Target, a HicB family antitoxin from a Bacillota bacterium: MTAIDKGDLFGYAARLTRIAPEDGGGWLAEVPELPGCMSDGETPEDALSSVREAIECWLAAALEDGDTPPVPRAYEVAEYSGKFTLRVPVSLHRALSETAKQEGVSLNQLVLSVVSAAVGADPIRPSLVPRHTSFRWYFPAKRHRERVLDREPE

Starting binder, a 64-residue miniprotein: MSKEEKEKFKKALEEFRKYVEEKGLTPEEAYLYLRRNYKDIFDEYFKKKYGKPMYSSYFPLLLR

Computed backbone of the complex, before any changes:
């Protein structure tokens, strides 16, 4: 990642990679949070300037289609401290406390363990696994008169 | 812009889209393929129509 101010990219992160000489050289800028959003330039700075314009186009097209753009991940992380307060019935509080003592763990450790299991093993990480419907965002169909090269899922 | 230039662009766009679909290219692969094989045609078209070349602003729209 470059040292570019996040404000220049509307809060989205950009990934810069060198383009191989056989592909014409230069730098590719991608915005992984916005599928299909990328551009290039001769220098890293040029690539970032170009991808800023690509972000604007992507967001405008999404709004025109009635889609809500994803919240930048940087904003999402800043909104969650990992701490919240839960009020529970007295009988549940007593049961949790007694179980924690029997297991030799803190009340907090017990609740964390149960909630983690219930939410599923690492549900945040499923974004690292390919999804069956992932390509719809890459190549959405235009209007019926002009089909894009990618296929829409049936 | 002449009718011939418009038809040349439309034919190139159709060929590009067909190739991407046939090969199942990722967006990155499609981008580099477009730049390598069609950059001049697309840049000329977009410069005449929108005042700036394709690769800087309009690739996301080609995918939507």
């Amino acid at each position: 990642m470059t040292a570019i101010d996040k404000g220049d990219l509307f809060g989205y992160a950009a990934r810069l990679t060198r383009i191989a000489p056989e592909d014409g050289g230069g730098w590719l800028a991608e915005v992984p949070e916005l599928p299909g959003c990328m551009s290039d330039g001769e220098t890293p700075e040029d690539a970032l300037s170009s991808v800023r314009e690509a972000i604007e186009c992507w967001l405008a097209a999404a709004l025109e289609d009635g889609d809500t753009p994803p919240v930048p991940r940087a904003y999402e992380v800043a909104e969650y401290s990992g701490k919240f307060t839960l009020r529970v019935p007295v009988s549940l509080h007593r049961a949790l406390s007694e179980t924690a003592k029997q297991e030799g763990v803190s009340l907090n450790q017990l609740v964390l363990s149960v909630v983690s299991a219930a939410v599923g093993a690492d549900p945040i990480r499923p974004s690292l696994v390919p999804r069956h419907t992932s390509f719809r965002w890459y190549f959405p169909a235009k209007r019926h008169r002009e089909r894009v090269l990618d296929r829409e899922p049936e | 812009m002449s009718k011939e230039e418009k038809e040349k662009f439309k034919k190139a766009l159709e060929e590009f889209r067909k190739y991407v679909e046939e090969k199942g290219l990722t967006p990155e692969e499609a981008y580099l393929y477009l730049r390598r094989n069609y950059k001049d045609i697309f840049d000329e078209y977009f410069k005449k129509k929108y005042g700036k070349p394709m690769y800087s602003s309009y690739f996301p729209l080609l995918l939507r």

The site spanned the target's strands around L28 and M38–D40, a loop carrying D23–G25, and a helix running through E53, C57 and D65. It mixed hydrophobic surface with acidic side chains, and the binder approached it mainly with its second and third helices.

All structures and binding changes here were computed, not measured in the lab. Each variant was built from and compared with the incumbent, the best design up to that point. Mutations always refer to the binder.

## Y31L and L63F

Binder Y31 lay against target L28, M38, S39 and D40, hydrogen-bonding to both the side chain and backbone of D40. Binder L63 touched target F139. This variant's predicted binding was weaker than the incumbent's. No reliable placement emerged, so blaming the lost tyrosine hydroxyl was only an inference.

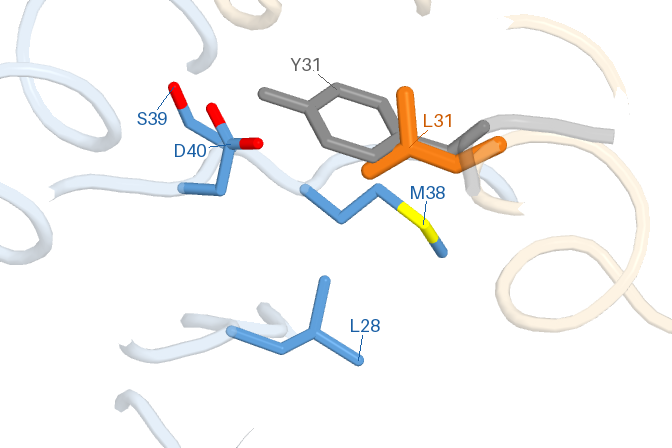
Y31L beside target L28 and M38–D40, with the old side chain gray, the new one orange and target residues blue. Here and below, any dashes link polar atoms that lie close in one sampled model; the text counts only contacts that most of the models share.

## E28D and R35E

Binder E28 rested on target L28, near the like-charged E30. Binder R35 touched target I19, formed a salt bridge with D40 and hydrogen-bonded to the D23 and G25 backbone. Carrying these mutations, the binder formed a far weaker predicted interaction. Its position was uncertain, but a carboxylate between target D23 and D40 would probably be repelled.

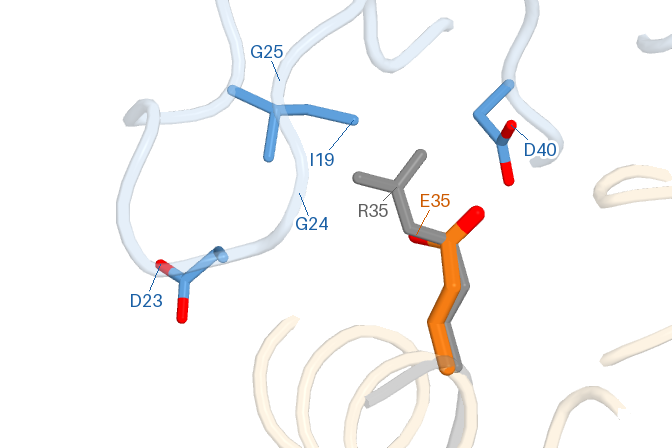
R35E near target I19, D23–G25 and D40, with the variant laid onto the incumbent's pose.

## E14A and R64F

Binder E14 had no lasting contact, while R64 touched target A61, A62 and P140 and paired with D65 and D67. The variant was predicted to bind about as tightly as the incumbent, which stayed. F64 met target R136 and R145 instead, suggesting that the terminal salt bridges were replaceable.

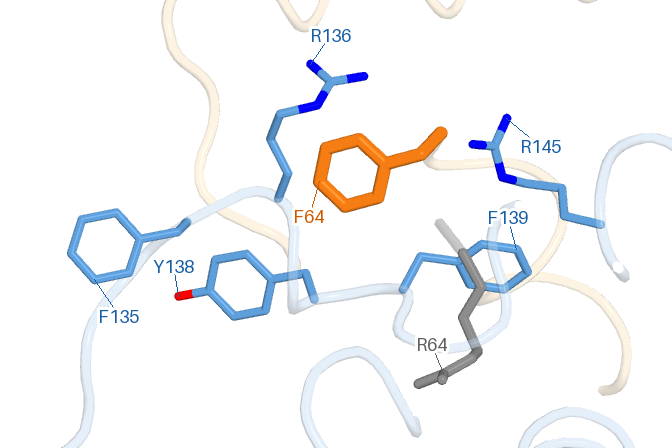
R64F near target R136, F139 and R145, with the old binder laid onto the new pose.

## E28R and P60S

Binder E28 sat on target L28 close to E30, and binder P60, in the third helix, contacted target A54 and W58. Predicted binding improved, and this variant became the incumbent. R28 kept the contact with target L28, hydrogen-bonded to T17 and formed a salt bridge with E30, while S60 lay against target G36. Turning repulsion into attraction was a plausible reason, although neither mutation was tested alone.

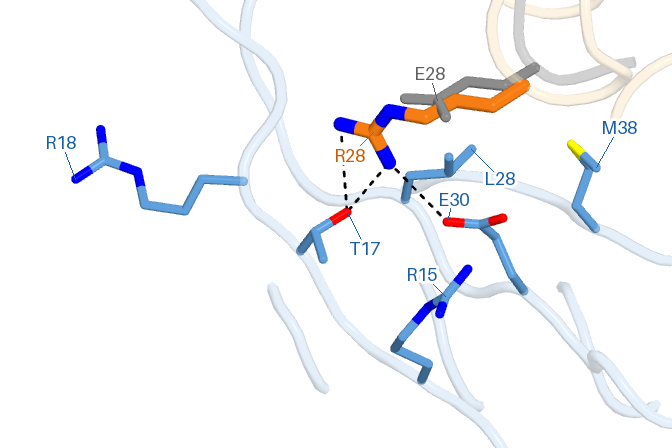
E28R among target T17, L28 and E30.

## Y31V and R64K

Binder Y31 covered the target strands and bonded to D40, and binder R64 paired with target D65. The binder bearing these mutations was predicted to stick far worse. It shifted, V31 reached only target M38, and K64 found no stable partner. Valine probably lacked both the reach and the polar tip needed here.

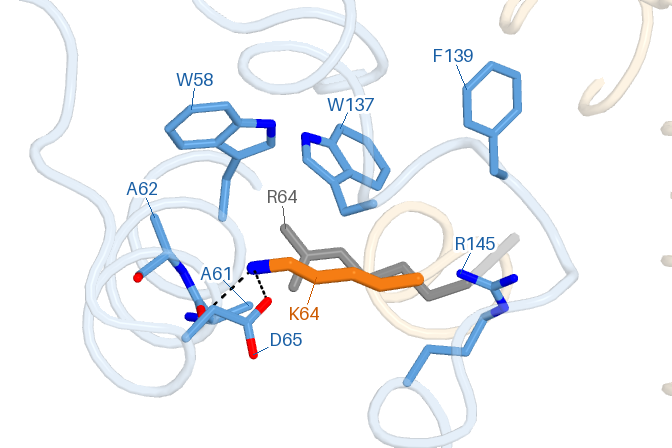
R64K near target A61, A62 and D65.

## K10R and S57F

Binder K10 made no persistent contact, while S57 hydrogen-bonded to target E53 and touched C57. The predicted effect on affinity was detrimental. R10 stayed unengaged, and F57 lay against target E53, A54 and C57 without the hydrogen bond. The binder also moved, perhaps to accommodate the ring.

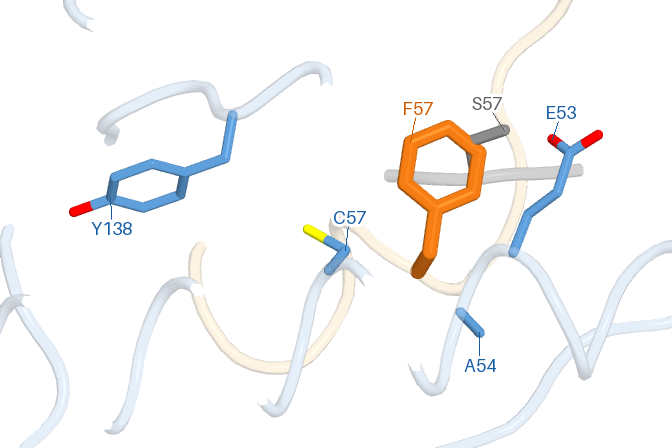
S57F near target E53, A54 and C57, with the old binder laid onto the new pose.

## T26S and P27A

Binder T26, just before the second helix, had no regular partner, and P27 only grazed target M38. Modelled binding was on par with the incumbent's, and neither mutation was kept. S26 remained free and A27 touched target Y138, so these positions seemed peripheral.

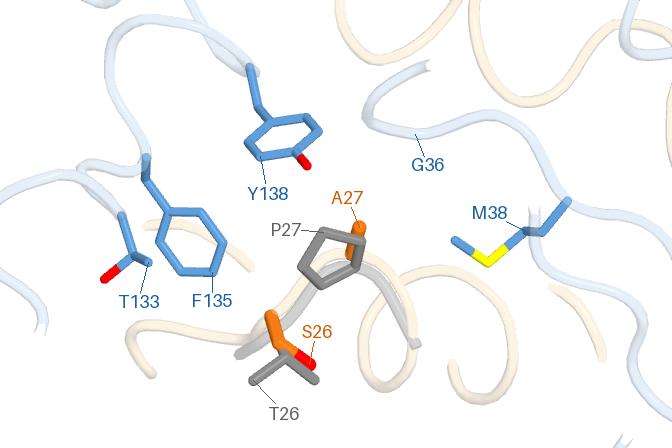
T26S and P27A near target G36, M38 and Y138.

## E21L and T26S

Neither E21, in the binder's first helix, nor T26 engaged the target consistently. With these mutations, the predicted interaction roughly matched that of the incumbent, which remained. L21 gained a hydrophobic contact with target F135, but this region outside the main site apparently offered little.

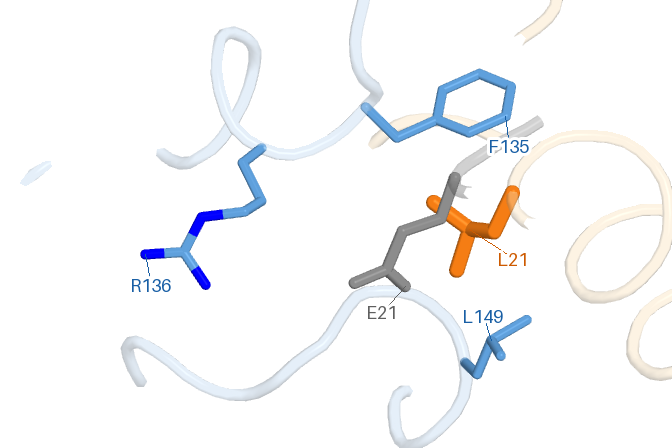
E21L near target F135, R136 and L149.

## V20T and L61F

Binder V20 had no stable contact, and binder L61 touched target L149. The variant was expected to bind about as tightly as the incumbent and was not adopted. T20 reached target F135, while F61 met target C57, A61 and V148. The larger side chain seemed to exchange one hydrophobic contact surface for another.

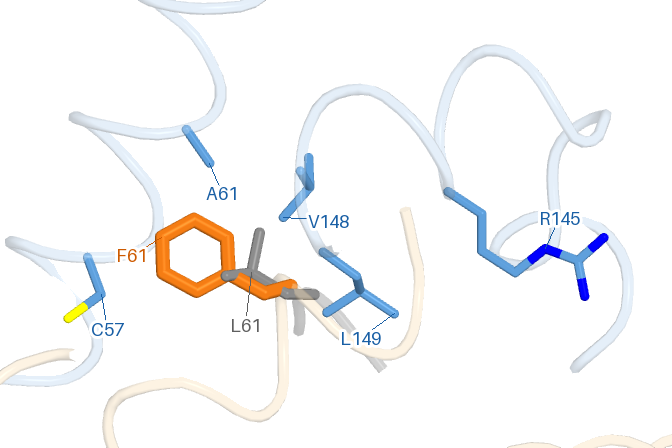
L61F near target C57, A61, V148 and L149.

## Y31V and S57Q

Binder Y31 bonded to target D40, and binder S57 to target E53. Predicted binding deteriorated sharply. V31 again touched only target M38, and Q57 lay against target E53 and A54 with no hydrogen bond. Binder S56 picked up a bond to target D40, which apparently could not substitute for the tyrosine's.

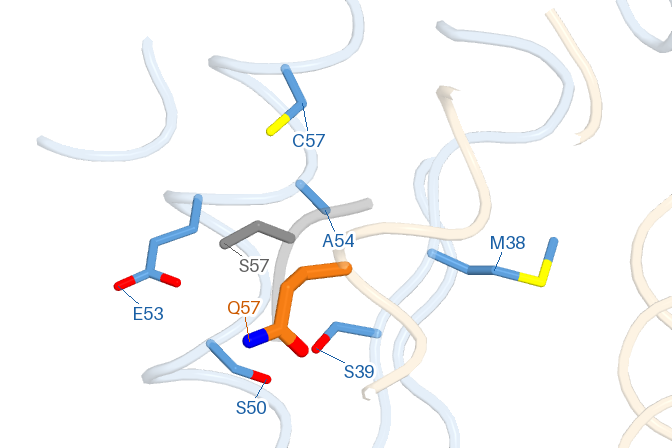
S57Q near target E53, A54 and C57.

## R35N and L62V

Binder R35 linked target D40 to the D23 and G25 backbone, and binder L62 touched target L149. This binder was predicted to stick less well than the incumbent. V62 kept its contact, but N35 held none, and binder L32 left target I19. Asparagine, short and neutral, probably could not span the gap.

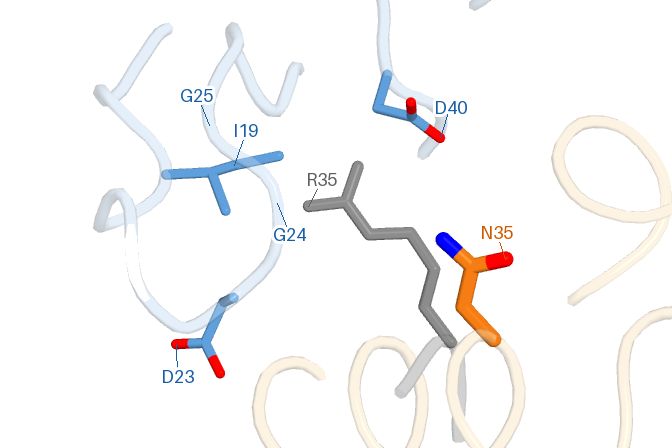
R35N near target I19, D23–G25 and D40.

## R36K and L61Q

Binder R36 formed a salt bridge with target D23, and binder L61 rested on target L149. The computed effect on affinity was beneficial, making this the new incumbent. Yet K36 only brushed target E22, Q61 only brushed target C57 and A61, and binder R64 lost its pairing with target D65. The contacts did not explain the gain.

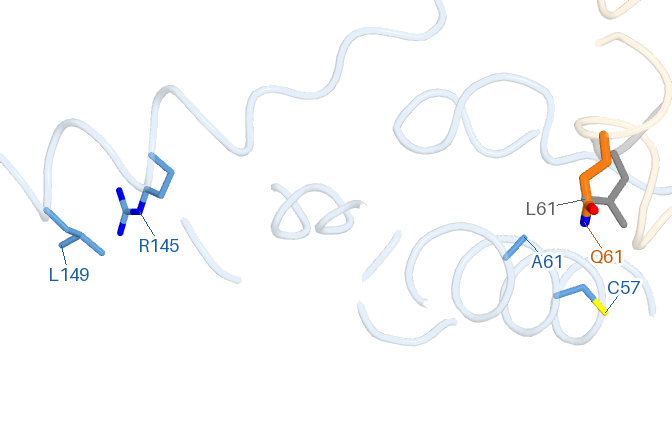
L61Q near target C57, A61 and L149.

## R28N and R35Q

Binder R28 engaged target T17, L28 and E30, while binder R35 held target D40 and the nearby loop. This variant's modelled binding was weaker. The binder shifted, with N28 hydrogen-bonding to target E30 and Q35 to target D40. Both salt bridges and the bonds to target T17, D23 and G25 were gone, suggesting that neutral amides were incomplete substitutes for arginine.

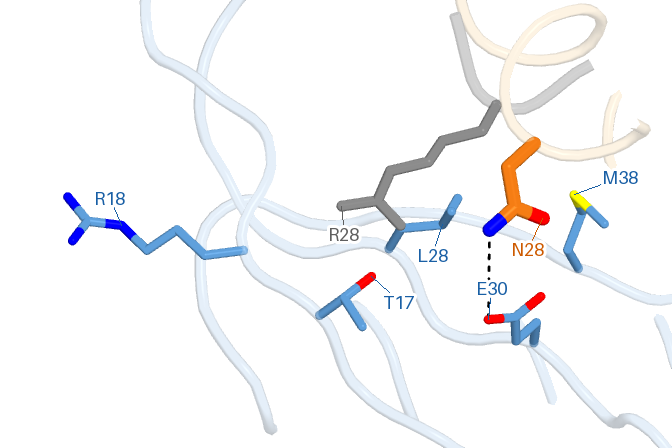
R28N among target T17, L28 and E30.

## Y31L and R64E

Binder Y31 lay across the target strands to D40, whereas R64 now just skimmed target Y138. Carrying these mutations, the binder made a much weaker predicted interaction. E64 paired with target R147. L31 still touched target L28, M38 and S39 but lost D40, implying that hydrophobic coverage alone was insufficient.

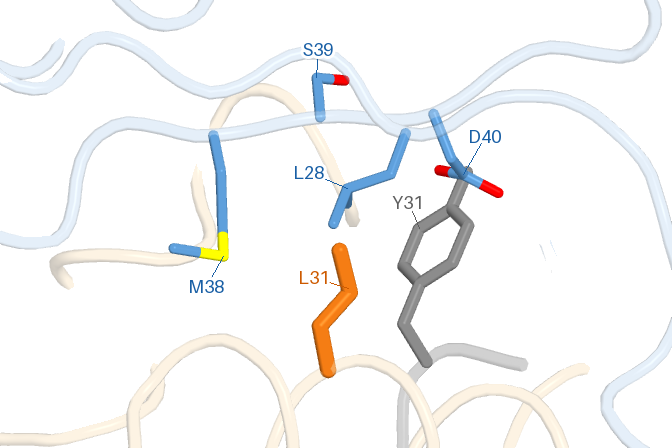
Y31L beside target L28 and M38–D40.

## Y31R and F59V

Binder Y31 bonded to target D40, and both it and binder F59 touched target M38. The variant was predicted to bind far less tightly. In a shifted arrangement, R31 formed a salt bridge with target D40 and bonded to the M38 backbone, while V59 lost contact. The new charge pair apparently could not offset losing both aromatic rings and the bond to the D40 backbone.

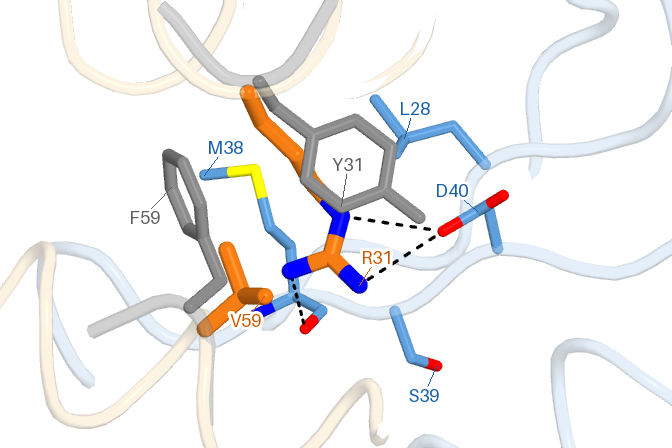
Y31R and F59V near target L28 and M38–D40, with the old binder laid onto the new pose.

## M54R and L62I

Binder M54, in the loop before the third helix, touched target E53, and L62 no longer had a consistent partner. Computed binding improved, and the variant replaced the incumbent. As the binder repositioned, R54 formed a salt bridge with target D40 and hydrogen-bonded to its backbone and to S50. Binder R64 regained target D65. I62 stayed unengaged, so arginine's fit to this acidic patch was the likelier cause, though it was not isolated.

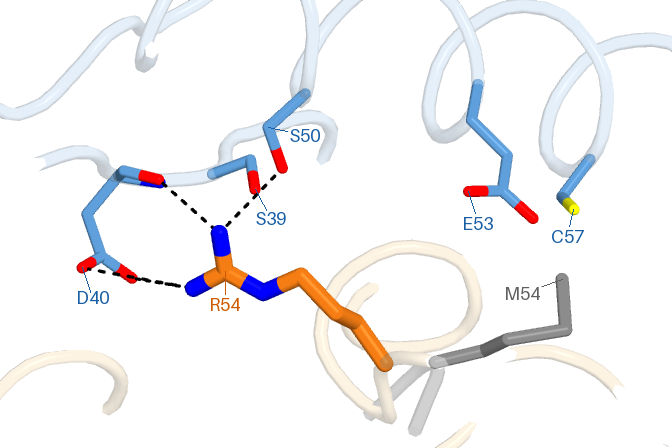
M54R near target D40, S50 and E53.

## L32Y and R35H

Binder L32 rested on target I19, and binder R35 bridged target D40 and the D23–G25 loop. This binder was expected to stick much worse than the incumbent. It moved, and Y32 spread over target I19, D23 and L28, but H35 held nothing. Histidine, shorter and mostly uncharged, probably could not reproduce arginine's network.

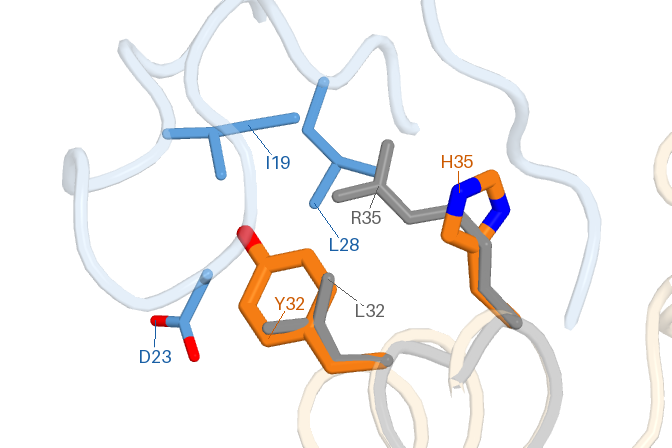
L32Y and R35H near target I19, D23 and L28, with the old binder laid onto the new pose.

## Y31W and P53A

Binder Y31 bonded to the side chain and backbone of target D40, while binder P53 had no lasting contact. The predicted effect on affinity was strongly detrimental. W31 touched the same target residues and still bonded to the D40 side chain, but not to its backbone. Tyrosine's exact geometry may therefore have mattered, although A53, still unengaged, could have altered the binder's loop.

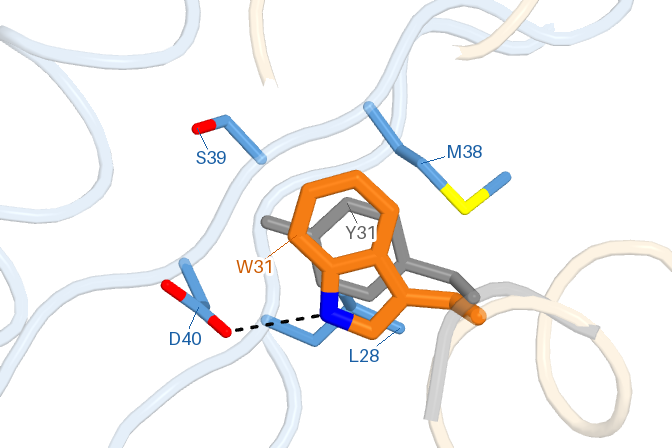
Y31W beside target L28 and M38–D40.

## Y31N and K52L

Binder Y31 spanned target L28 and M38–D40, and binder K52 lightly touched target E53. This variant's predicted binding was far weaker. The binder shifted, L52 had no stable partner, and N31 contacted only target M38. Asparagine was polar but probably too short to reach target D40.

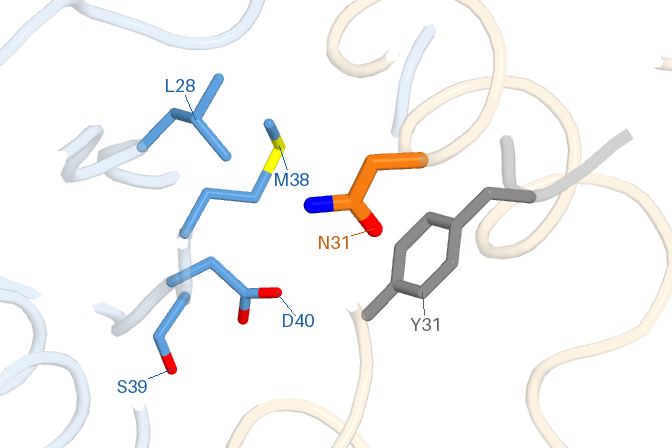
Y31N beside target L28 and M38–D40.

## The resulting design

The best design overall was the M54R and L62I variant, which also inherited E28R, P60S, R36K and L61Q. Its interface was modelled with confidence, and its predicted binding was far better than the starting binder's.

Final sequence: MSKEEKEKFKKALEEFRKYVEEKGLTPREAYLYLRKNYKDIFDEYFKKKYGKPRYSSYFSQILR

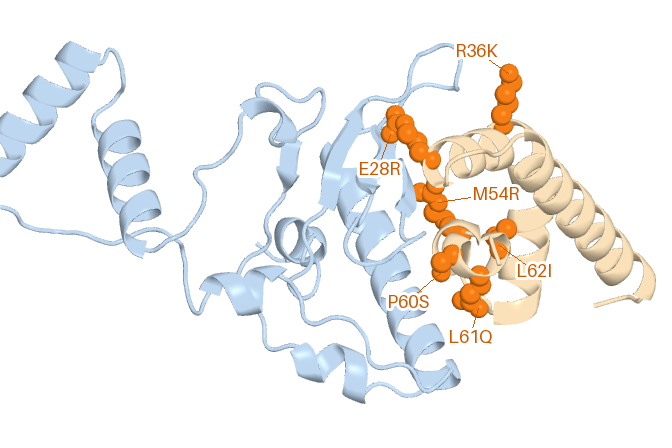
The final complex, with the target pale blue, the binder pale orange and side chains that differ from the start as orange spheres.

## What the predictions favored

The predictions favored an interface centered on target D40, held by binder Y31, R35 and R54. Position 31 called for tyrosine, with its ring over target L28, M38 and S39 and hydrogen bonds to the D40 side chain and backbone. Position 35 called for arginine, long enough to tie target D40 to the D23–G25 loop. Every variant that replaced either residue fared worse, although each also carried a second mutation.

Arginine also appeared to suit binder position 54, facing target D40 and S50, and position 28, facing target T17 and E30. Hydrophobic support came from binder L32 on target I19, F59 on target M38 and Y58 on target C57. Small serines at binder positions 56, 57 and 60 fitted against the target, while position 64 and peripheral contacts with target F135 seemed to matter little.

The predictions argued against acidic side chains facing target E30 or D40, larger residues at binder position 57, and any replacement of Y31 or R35 that kept only part of its hydrogen bonding.